# A nanobody against the helical face of a CGCGG family protein

The surface this nanobody covers is mostly helical. One stretch presents acidic and polar side chains among nonpolar ones, and another adds leucine, valine, histidine and aromatic rings. Both belong to a CGCGG family rSAM-modified RiPP protein from Bacillales, of which the sequence below may be one domain.

Target sequence: MEKNWSVSLEEDNYINNIELLVNDALTAVSQTAKGFYVNIVTPAKLGNPDDYLTDVLQLHFGNKVDAQFIDQCGCGGYVLRVWKSK

Starting nanobody: QVQLVESGGGLVQPGGSLRLSCAASGRDFERYAVNWVRQPPGKGLEWVSGILGITLEATYADSVEGRFTIIRDNDKKMVYLQMTSLKTEDTAVYYCAKGSEVLIRLRHGYEGQGTQVTVSS

Here is the predicted structure of the unmutated complex.
Amino acid sequence: MEKNWSVSLEEDNYINNIELLVNDALTAVSQTAKGFYVNIVTPAKLGNPDDYLTDVLQLHFGNKVDAQFIDQCGCGGYVLRVWKSK
Amino acid sequence: QVQLVESGGGLVQPGGSLRLSCAASGRDFERYAVNWVRQPPGKGLEWVSGILGITLEATYADSVEGRFTIIRDNDKKMVYLQMTSLKTEDTAVYYCAKGSEVLIRLRHGYEGQGTQVTVSS
């Protein structure tokens, strides 16, 4: 993705399978071009993605990414913005 | 859902090479990131390398970059760790794990057998 973009990982199958959510988030970040970000919208029921997603992203991408919790969206989900900085 | 089993460890001399295998079973293997972690004698677990399922993007710990290569074959449901220029510091039990499990295992430890790599003169 050679643009800033968003992916919603809020479907019920993610609530019941957090590992699928983690892998789809990794894929979205991998598909994000250097200099752009992806907003990852996660289910409210799973709580703040900083508790379970940010560290996995740092493990796989290291200093190539910078993740920031931005806001809870109007839908109730949490938005994690991941910059592909390198 | 996806279950992973390690093999291929052994005794090698410093500077030697070895290839570890991670055999997967279950559905949707091609979507799951797979990681190698290791536990040196008397130490905690440390992450070694990971590979994404769909994009095949591979990453490495600084200590192994340039020496180890992670390889994925989705048709055979296999992940390999090709290790070269082995050092005594690489001596450890090696495990393969799914992406989300790695952080849990880094906190609580592995209880499986893993595969032992011993680098010794």
């Amino acid at each position: 993705m050679e643009k800033n973009w968003s992916v919603s990982l809020e479907e019920d199958n993610y609530i019941n399978n957090i590992e699928l959510l983690v892998n789809d988030a990794l894929t979205a970040v991998s598909q994000t071009a250097k200099g752009f970000y992806v907003n990852i919208v996660t289910p409210a029921k799973l709580g703040n993605p900083d508790d379970y997603l940010t560290d996995v992203l740092q493990l796989h991408f290291g200093n190539k990414v910078d993740a920031q919790f931005i806001d809870q969206c109007g839908c109730g989900g949490y938005v994690l913005r991941v910059w592909k900085s390198k | 859902q996806v279950q992973l089993v390690e093999s291929g460890g052994g005794l090698v001399q410093p500077g030697g090479s070895l290839r570890l295998s991670c055999a997967a079973s279950g559905r949707d293997f091609e979507r799951y990131a797979v990681n190698w972690v290791r536990q040196p004698p008397g130490k905690g677990l440390e992450w070694v390398s990971g590979i994404l399922g769909i994009t095949l993007e591979a990453t490495y710990a600084d200590s192994v970059e340039g020496r180890f290569t992670i390889i994925r074959d989705n048709d055979k449901k296999m992940v390999y760790l090709q290790m070269t220029s082995l050092k005594t510091e690489d001596t450890a039990v090696y495990y393969c794990a799914k992406g989300s499990e790695v952080l849990i295992r880094l906190r609580h430890g592995y209880e499986g057998q893993g595969t032992q790599v011993t680098v010794s003169s």

All structures and binding outcomes here are computed predictions, and none is measured in an experiment. Numbering runs sequentially along each chain and follows no antibody scheme. Target residues are labelled as such, and all others belong to the nanobody. Each candidate is made from the best design so far, the incumbent, and compared with it.

## The charged and polar rim

Problem. In the nanobody's third binding loop, CDR3, E101H replaces glutamate with histidine. What happens to predicted binding?

Solution. It is greatly reduced. E101 lies close to the like charge of target E19, so removing it might seem helpful, yet the candidate has no reliable bound arrangement. The old contact does not explain the loss. The starting design remains the incumbent.

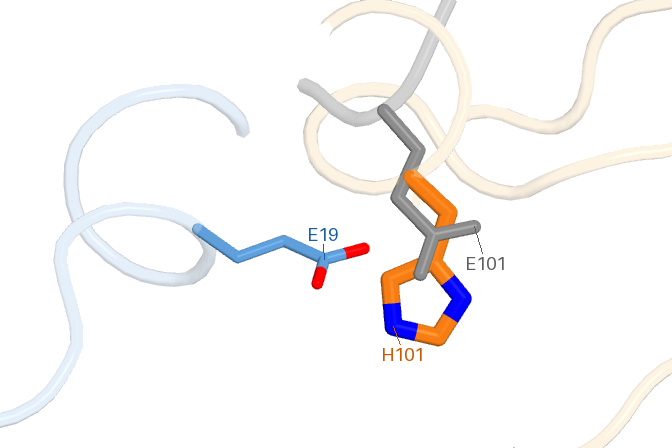
E101H is laid onto the incumbent's pose near target E19, with the old side chain gray, the new one orange and target residues blue. Each close-up shows one of several predicted models, with close polar atoms joined by dashes; the text goes by what most predictions agree on, which may be fewer bonds.

Problem. What follows when E57F puts an aromatic ring in the second loop, CDR2?

Solution. Predicted affinity decreases sharply, so E57 stays. The glutamate hydrogen-bonds to target S30, rests against target F61 and forms a salt bridge with target K64. Phenylalanine can supply neither polar interaction, which may be why the candidate cannot be placed with confidence.

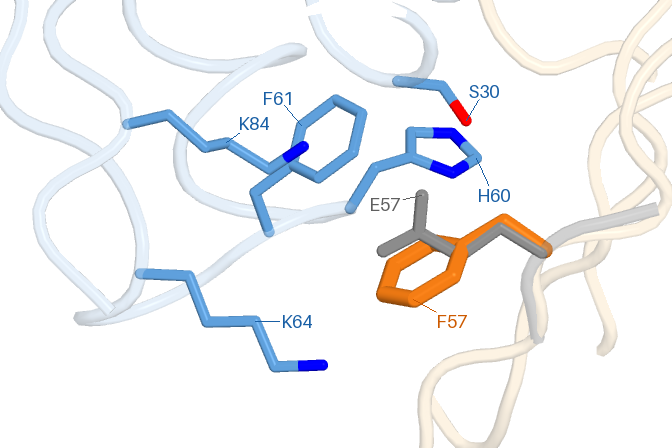
E57F is overlaid on the incumbent's pose beside target S30, H60, F61 and K64.

Problem. Y32S shortens a side chain in the first loop, CDR1. How does it compare?

Solution. It comes out far behind in the prediction and is dropped. Y32 lies against target E19 and N23. Serine keeps a hydroxyl but probably cannot cover the surface that the ring does, and the candidate's placement is uncertain.

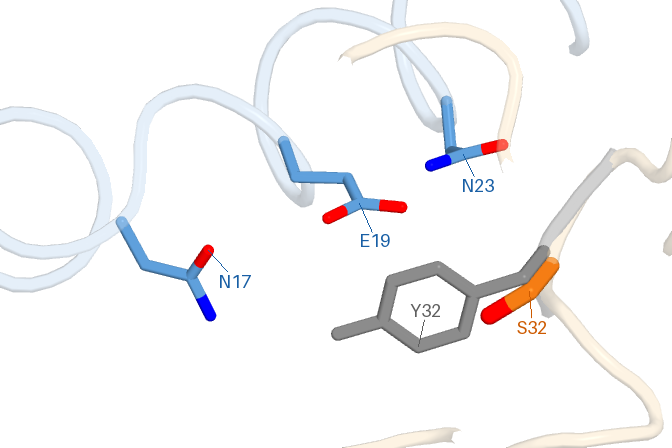
Y32S is laid onto the incumbent's pose near target N17, E19 and N23.

Problem. I54V trims one carbon from a CDR2 side chain. What is the effect?

Solution. Predicted binding is essentially unchanged. Valine meets target T27 as isoleucine does, suggesting that the extra carbon adds little. The incumbent keeps I54.

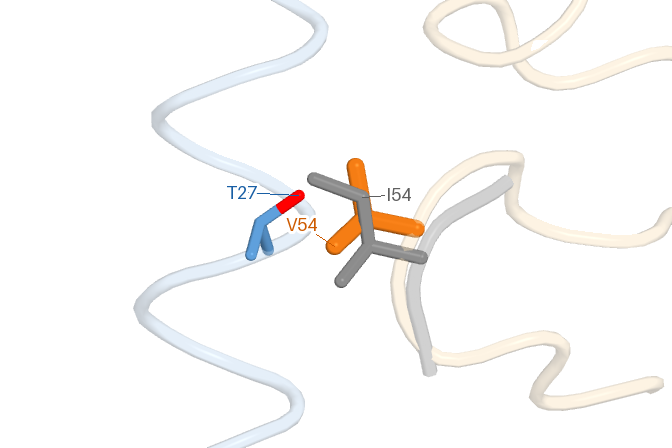
I54V is shown beside target T27.

Problem. How does the design respond to R31L, a nonpolar replacement in CDR1?

Solution. It is predicted to bind more weakly, and R31 stays. Arginine forms a salt bridge with target D24, whereas the leucine candidate yields no dependable pose. A purely nonpolar side chain may be poorly suited to this acidic spot.

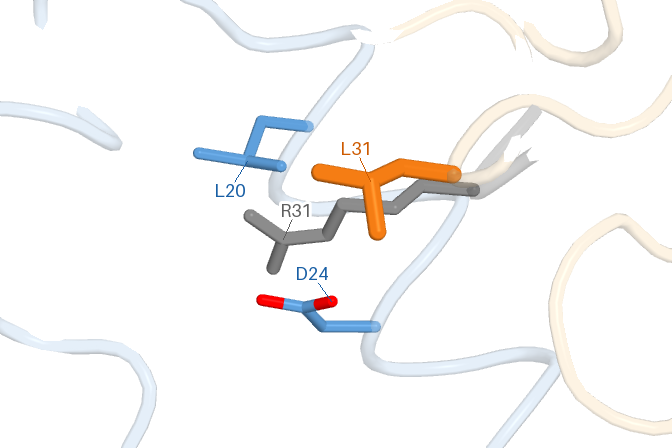
R31L is shown with target L20 and D24.

Problem. E57D shortens a CDR2 acid, while S100Y and E101N put a ring and an amide in CDR3. How do they fare together?

Solution. Predicted binding is strongly reduced, and the set is discarded. In the incumbent, E57 engages target S30, F61 and K64, S100 touches target E19 and V22, and E101 sits near target E19. The new contacts are uncertain, and this comparison cannot assign the loss to one substitution.

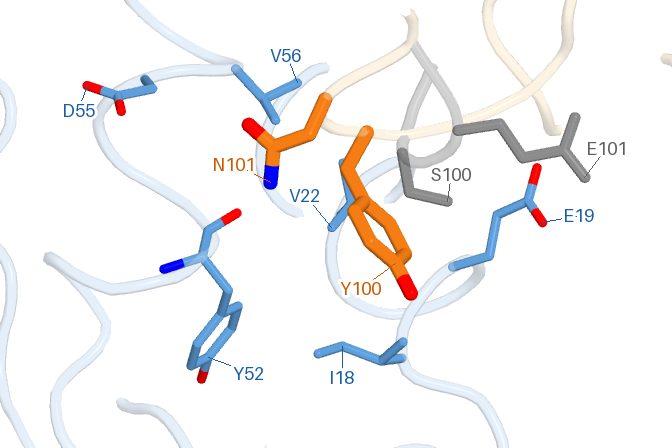
S100Y and E101N are overlaid on the incumbent's pose near target I18, E19, V22 and Y52.

Problem. Y32F removes a CDR1 hydroxyl, and N35R and E57R add positive charges just after CDR1 and in CDR2. What is predicted?

Solution. The candidate comes out far behind and is set aside. The original residues supply Y32's packing against target E19 and N23, N35's hydrogen bond to target H60, and E57's contacts with target S30, F61 and K64. R57 might repel target K64, but with no trustworthy pose for this combination, that remains a guess.

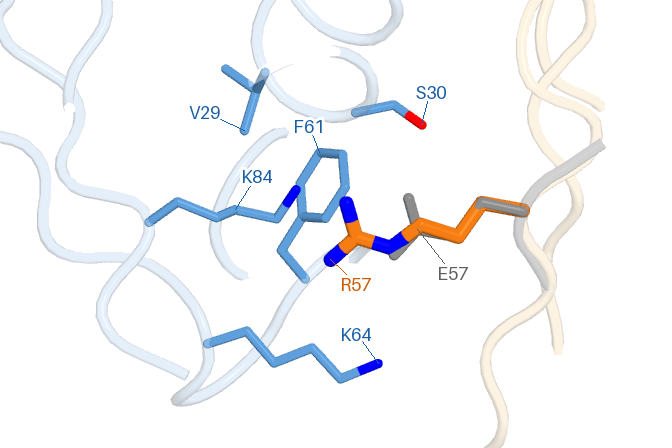
E57R is laid onto the incumbent's pose near target S30, F61, K64 and K84.

## CDR3 and the surface around target E19

Problem. What does S100Y do by itself?

Solution. Predicted affinity increases greatly, and this candidate becomes the incumbent. Serine touches target E19 and V22. Tyrosine keeps those contacts, reaches target I18 and Y52, and makes a backbone hydrogen bond to target E19. The ring probably helps by covering nonpolar surface beyond serine's reach.

Its neighbours change too. E101 trades its close like-charge approach for a backbone hydrogen bond to target E19, L103 meets target Y52, and L106 meets target L59. The earlier loss with S100Y therefore seems to stem from E57D, E101N or their combination.

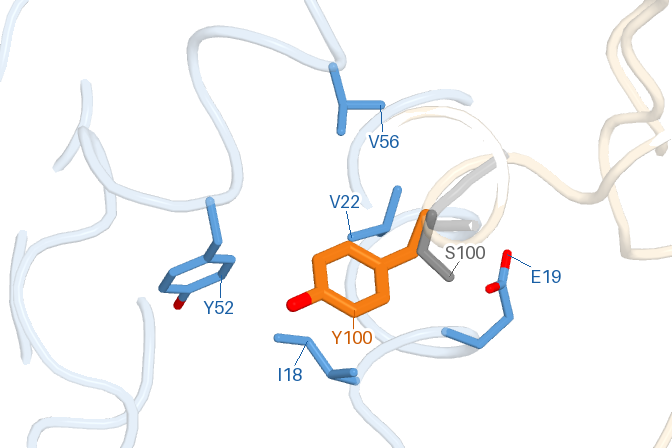
S100Y is shown among target I18, E19, V22, Y52 and V56.

Problem. With Y100 in place, how does E57D fare alongside the CDR3 substitutions G99Q and E101H?

Solution. The candidate is predicted to bind much more weakly, so the incumbent stands. Beforehand, E57 contacts target S30 and F61, while G99 and E101 make backbone hydrogen bonds to target E19. Afterwards the complex is too uncertain to show which change matters.

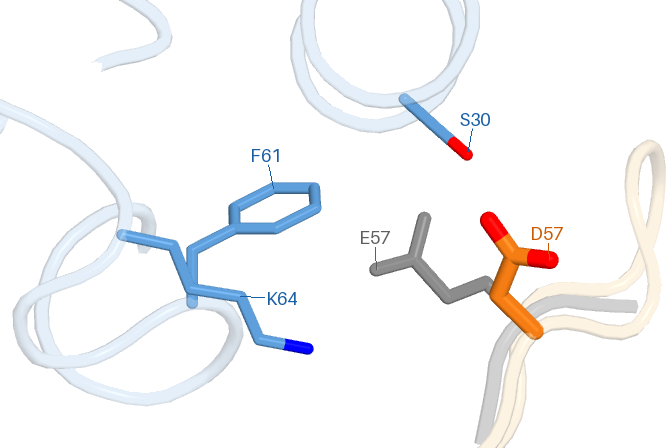
E57D is overlaid on the incumbent's pose beside target S30, F61 and K64.

Problem. What happens when E101H alone is made in this incumbent?

Solution. Predicted binding is greatly reduced, and E101 is retained. In place of glutamate's backbone hydrogen bond, histidine hydrogen-bonds to target E19 and rests against it. Elsewhere, L103 loses target Y52, and R107 loses a hydrogen bond to the backbone of target D51. A plausible local contact may thus come at the expense of the rest of the loop.

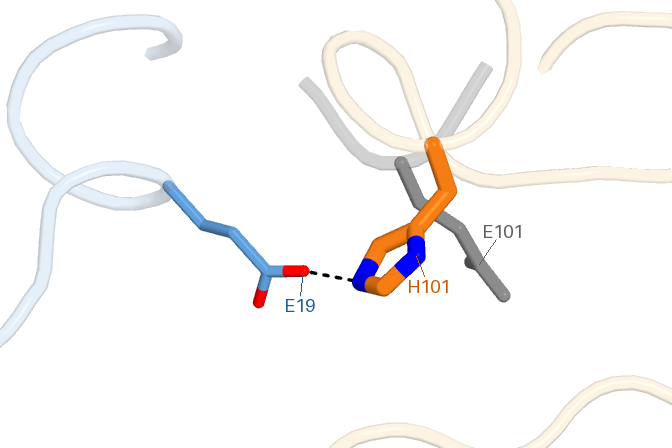
E101H is shown beside target E19.

Problem. Y100G puts glycine in place of the CDR3 tyrosine. Where does it place?

Solution. It falls far behind in the prediction and is not kept. Glycine has no side chain to cover target I18, E19, V22 and Y52, and it may also loosen the loop. No convincing bound pose emerges.

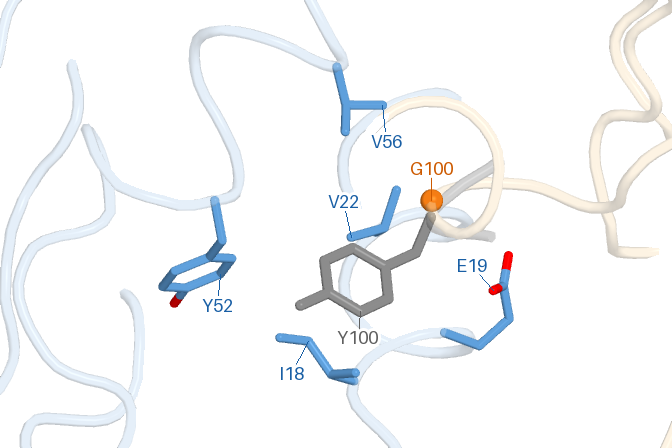
Y100G is laid onto the incumbent's pose among target I18, E19, V22 and Y52.

Problem. What about Y100I, which puts a branched nonpolar side chain there?

Solution. Predicted affinity decreases steeply, so Y100 stays. Isoleucine's contacts cannot be established. Since serine, glycine and isoleucine all trail tyrosine, the patch around target I18 and V22 seems to favor tyrosine's reach or flat shape over nonpolar character alone.

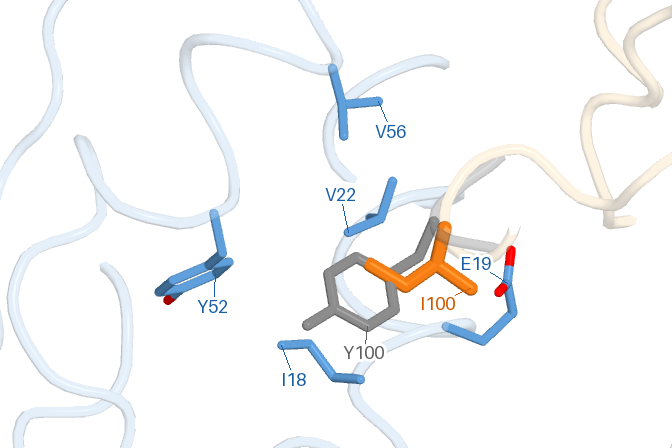
Y100I is overlaid on the incumbent's pose among target I18, E19, V22 and Y52.

## Loop contacts across the helical face

Problem. R31E reverses a charge in CDR1. How does predicted binding respond?

Solution. It is about unchanged, and the incumbent keeps R31. The salt bridge to target D24 disappears, while E31 makes a backbone hydrogen bond to target N23. The bridge appears dispensable here, so leucine's earlier loss may reflect its lack of polarity, although that candidate also lacks Y100.

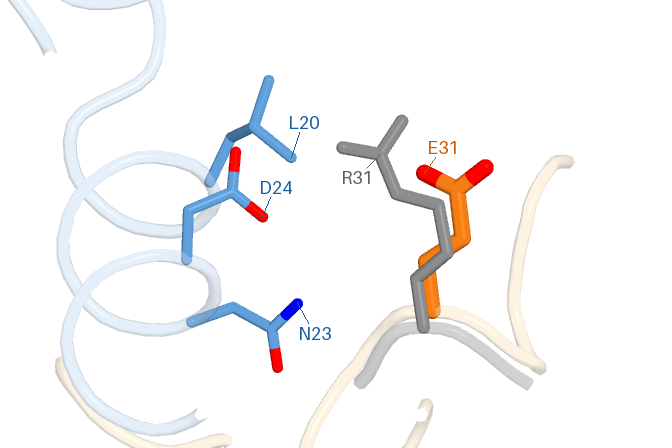
R31E is shown with target L20, N23 and D24.

Problem. I54G and E57D shrink CDR2 residues, while G99Q adds a side chain in CDR3. What is their joint effect?

Solution. Predicted binding is improved, and all three enter the incumbent. Q99 keeps glycine's backbone hydrogen bond to target E19 and adds packing against target V22, L26 and V56. D57 leaves target S30 and F61 to hydrogen-bond with target H60, and G54 only grazes target T27. L103's contact with target Y52 and R107's bond to target D51 are lost.

Filling space with Q99 is a plausible source of the gain, but no candidate isolates it. The same L103 and R107 contacts vanish with E101H, so their loss alone is unlikely to explain that result.

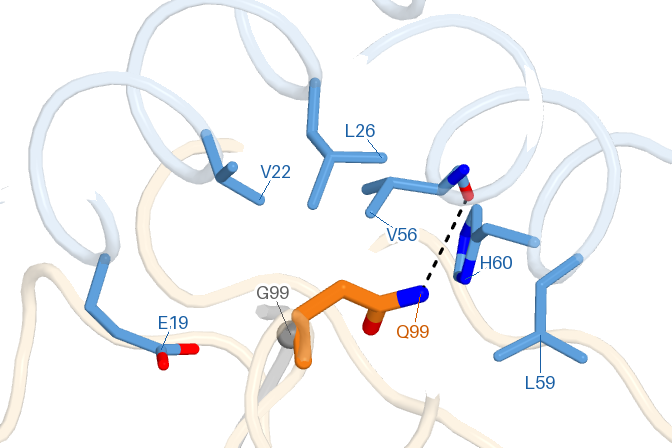
G99Q is shown among target E19, V22, L26 and V56.

Problem. R31M in CDR1, I51F at the start of CDR2 and K98L at the base of CDR3 all install nonpolar side chains. What results?

Solution. Predicted affinity decreases greatly, and none is kept. M31 exchanges the salt bridge to target D24 for a backbone hydrogen bond to target N23. F51 loses isoleucine's marginal contact with target H60. L98 still touches target E19, but without lysine's complementary charge.

Q99 gains a hydrogen bond to target H60 and L103 regains target Y52, yet T55 parts from target S30 and D57 loses its bond to target H60. The bulkier F51 may displace CDR2, though the three effects cannot be separated.

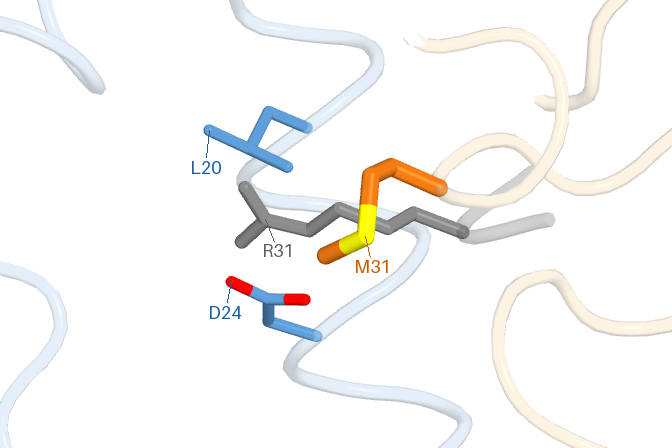
R31M is shown beside target L20 and D24.

Problem. D57E restores the longer CDR2 acid, while K98R and L106T alter CDR3. How does this candidate compare?

Solution. It comes out behind in the prediction, leaving the incumbent in place. E57 trades the bond to target H60 for contacts with target S30 and F61, and R98 adds a salt bridge to target E19. T106, however, loses leucine's hold on target L59.

Q99 gains a hydrogen bond to the backbone of target V56 but leaves target V22, and both Q99 and Y100 lose their backbone bonds to target E19. The new polar contacts apparently do not make up for a less well seated CDR3.

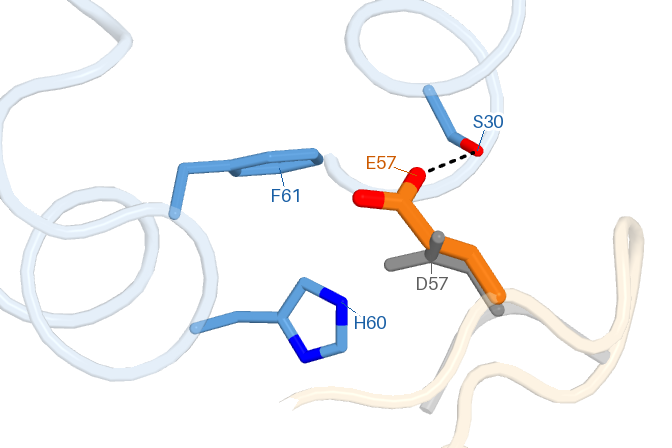
D57E is shown with target S30, H60 and F61.

## The whole interface

The best design carries I54G, E57D, G99Q and S100Y. It is predicted to bind much more tightly than the starting nanobody, though confidence in its modelled interface is only moderate.

Final nanobody: QVQLVESGGGLVQPGGSLRLSCAASGRDFERYAVNWVRQPPGKGLEWVSGILGGTLDATYADSVEGRFTIIRDNDKKMVYLQMTSLKTEDTAVYYCAKQYEVLIRLRHGYEGQGTQVTVSS

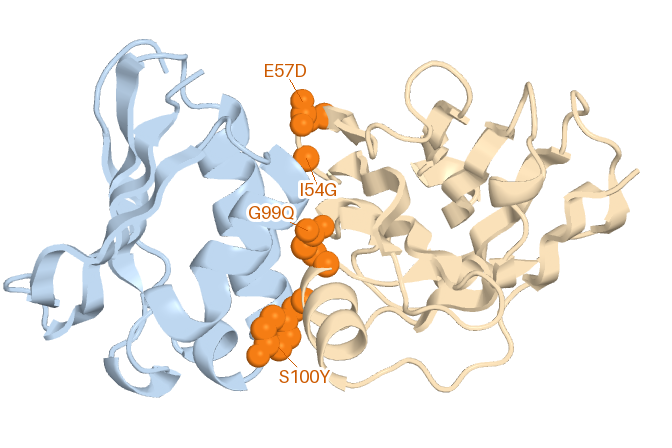
The final complex has the target in pale blue and the nanobody in pale orange, with side chains that differ from the start as orange spheres.

The predictions chiefly favor a CDR3 that covers nonpolar surface while offering backbone hydrogen bonds to target E19. Tyrosine at position 100, against target I18, E19 and V22, has the clearest support, and glutamate is favored over histidine at 101. Nonpolar V102 and L106, with framework W47, cover target L59, while L103 meets target D55 and V56. K98 and R107 place positive charges by target E19 and D55, respectively.

Around this core, the predictions favor tyrosine over serine at 32, and the best design retains hydrogen bonds from T55 to target S30 and from T59 to target H60. Position 31 accepts either charge, and 54 tolerates a smaller residue. Q99, D57 and G54 are supported only as a group.

The substitutions to avoid on this evidence are small or branched residues at 100, histidine at 101, serine at 32, phenylalanine at 57 and leucine at 31. On this surface, a well fitted CDR3 appears to matter more to predicted binding than any one salt bridge.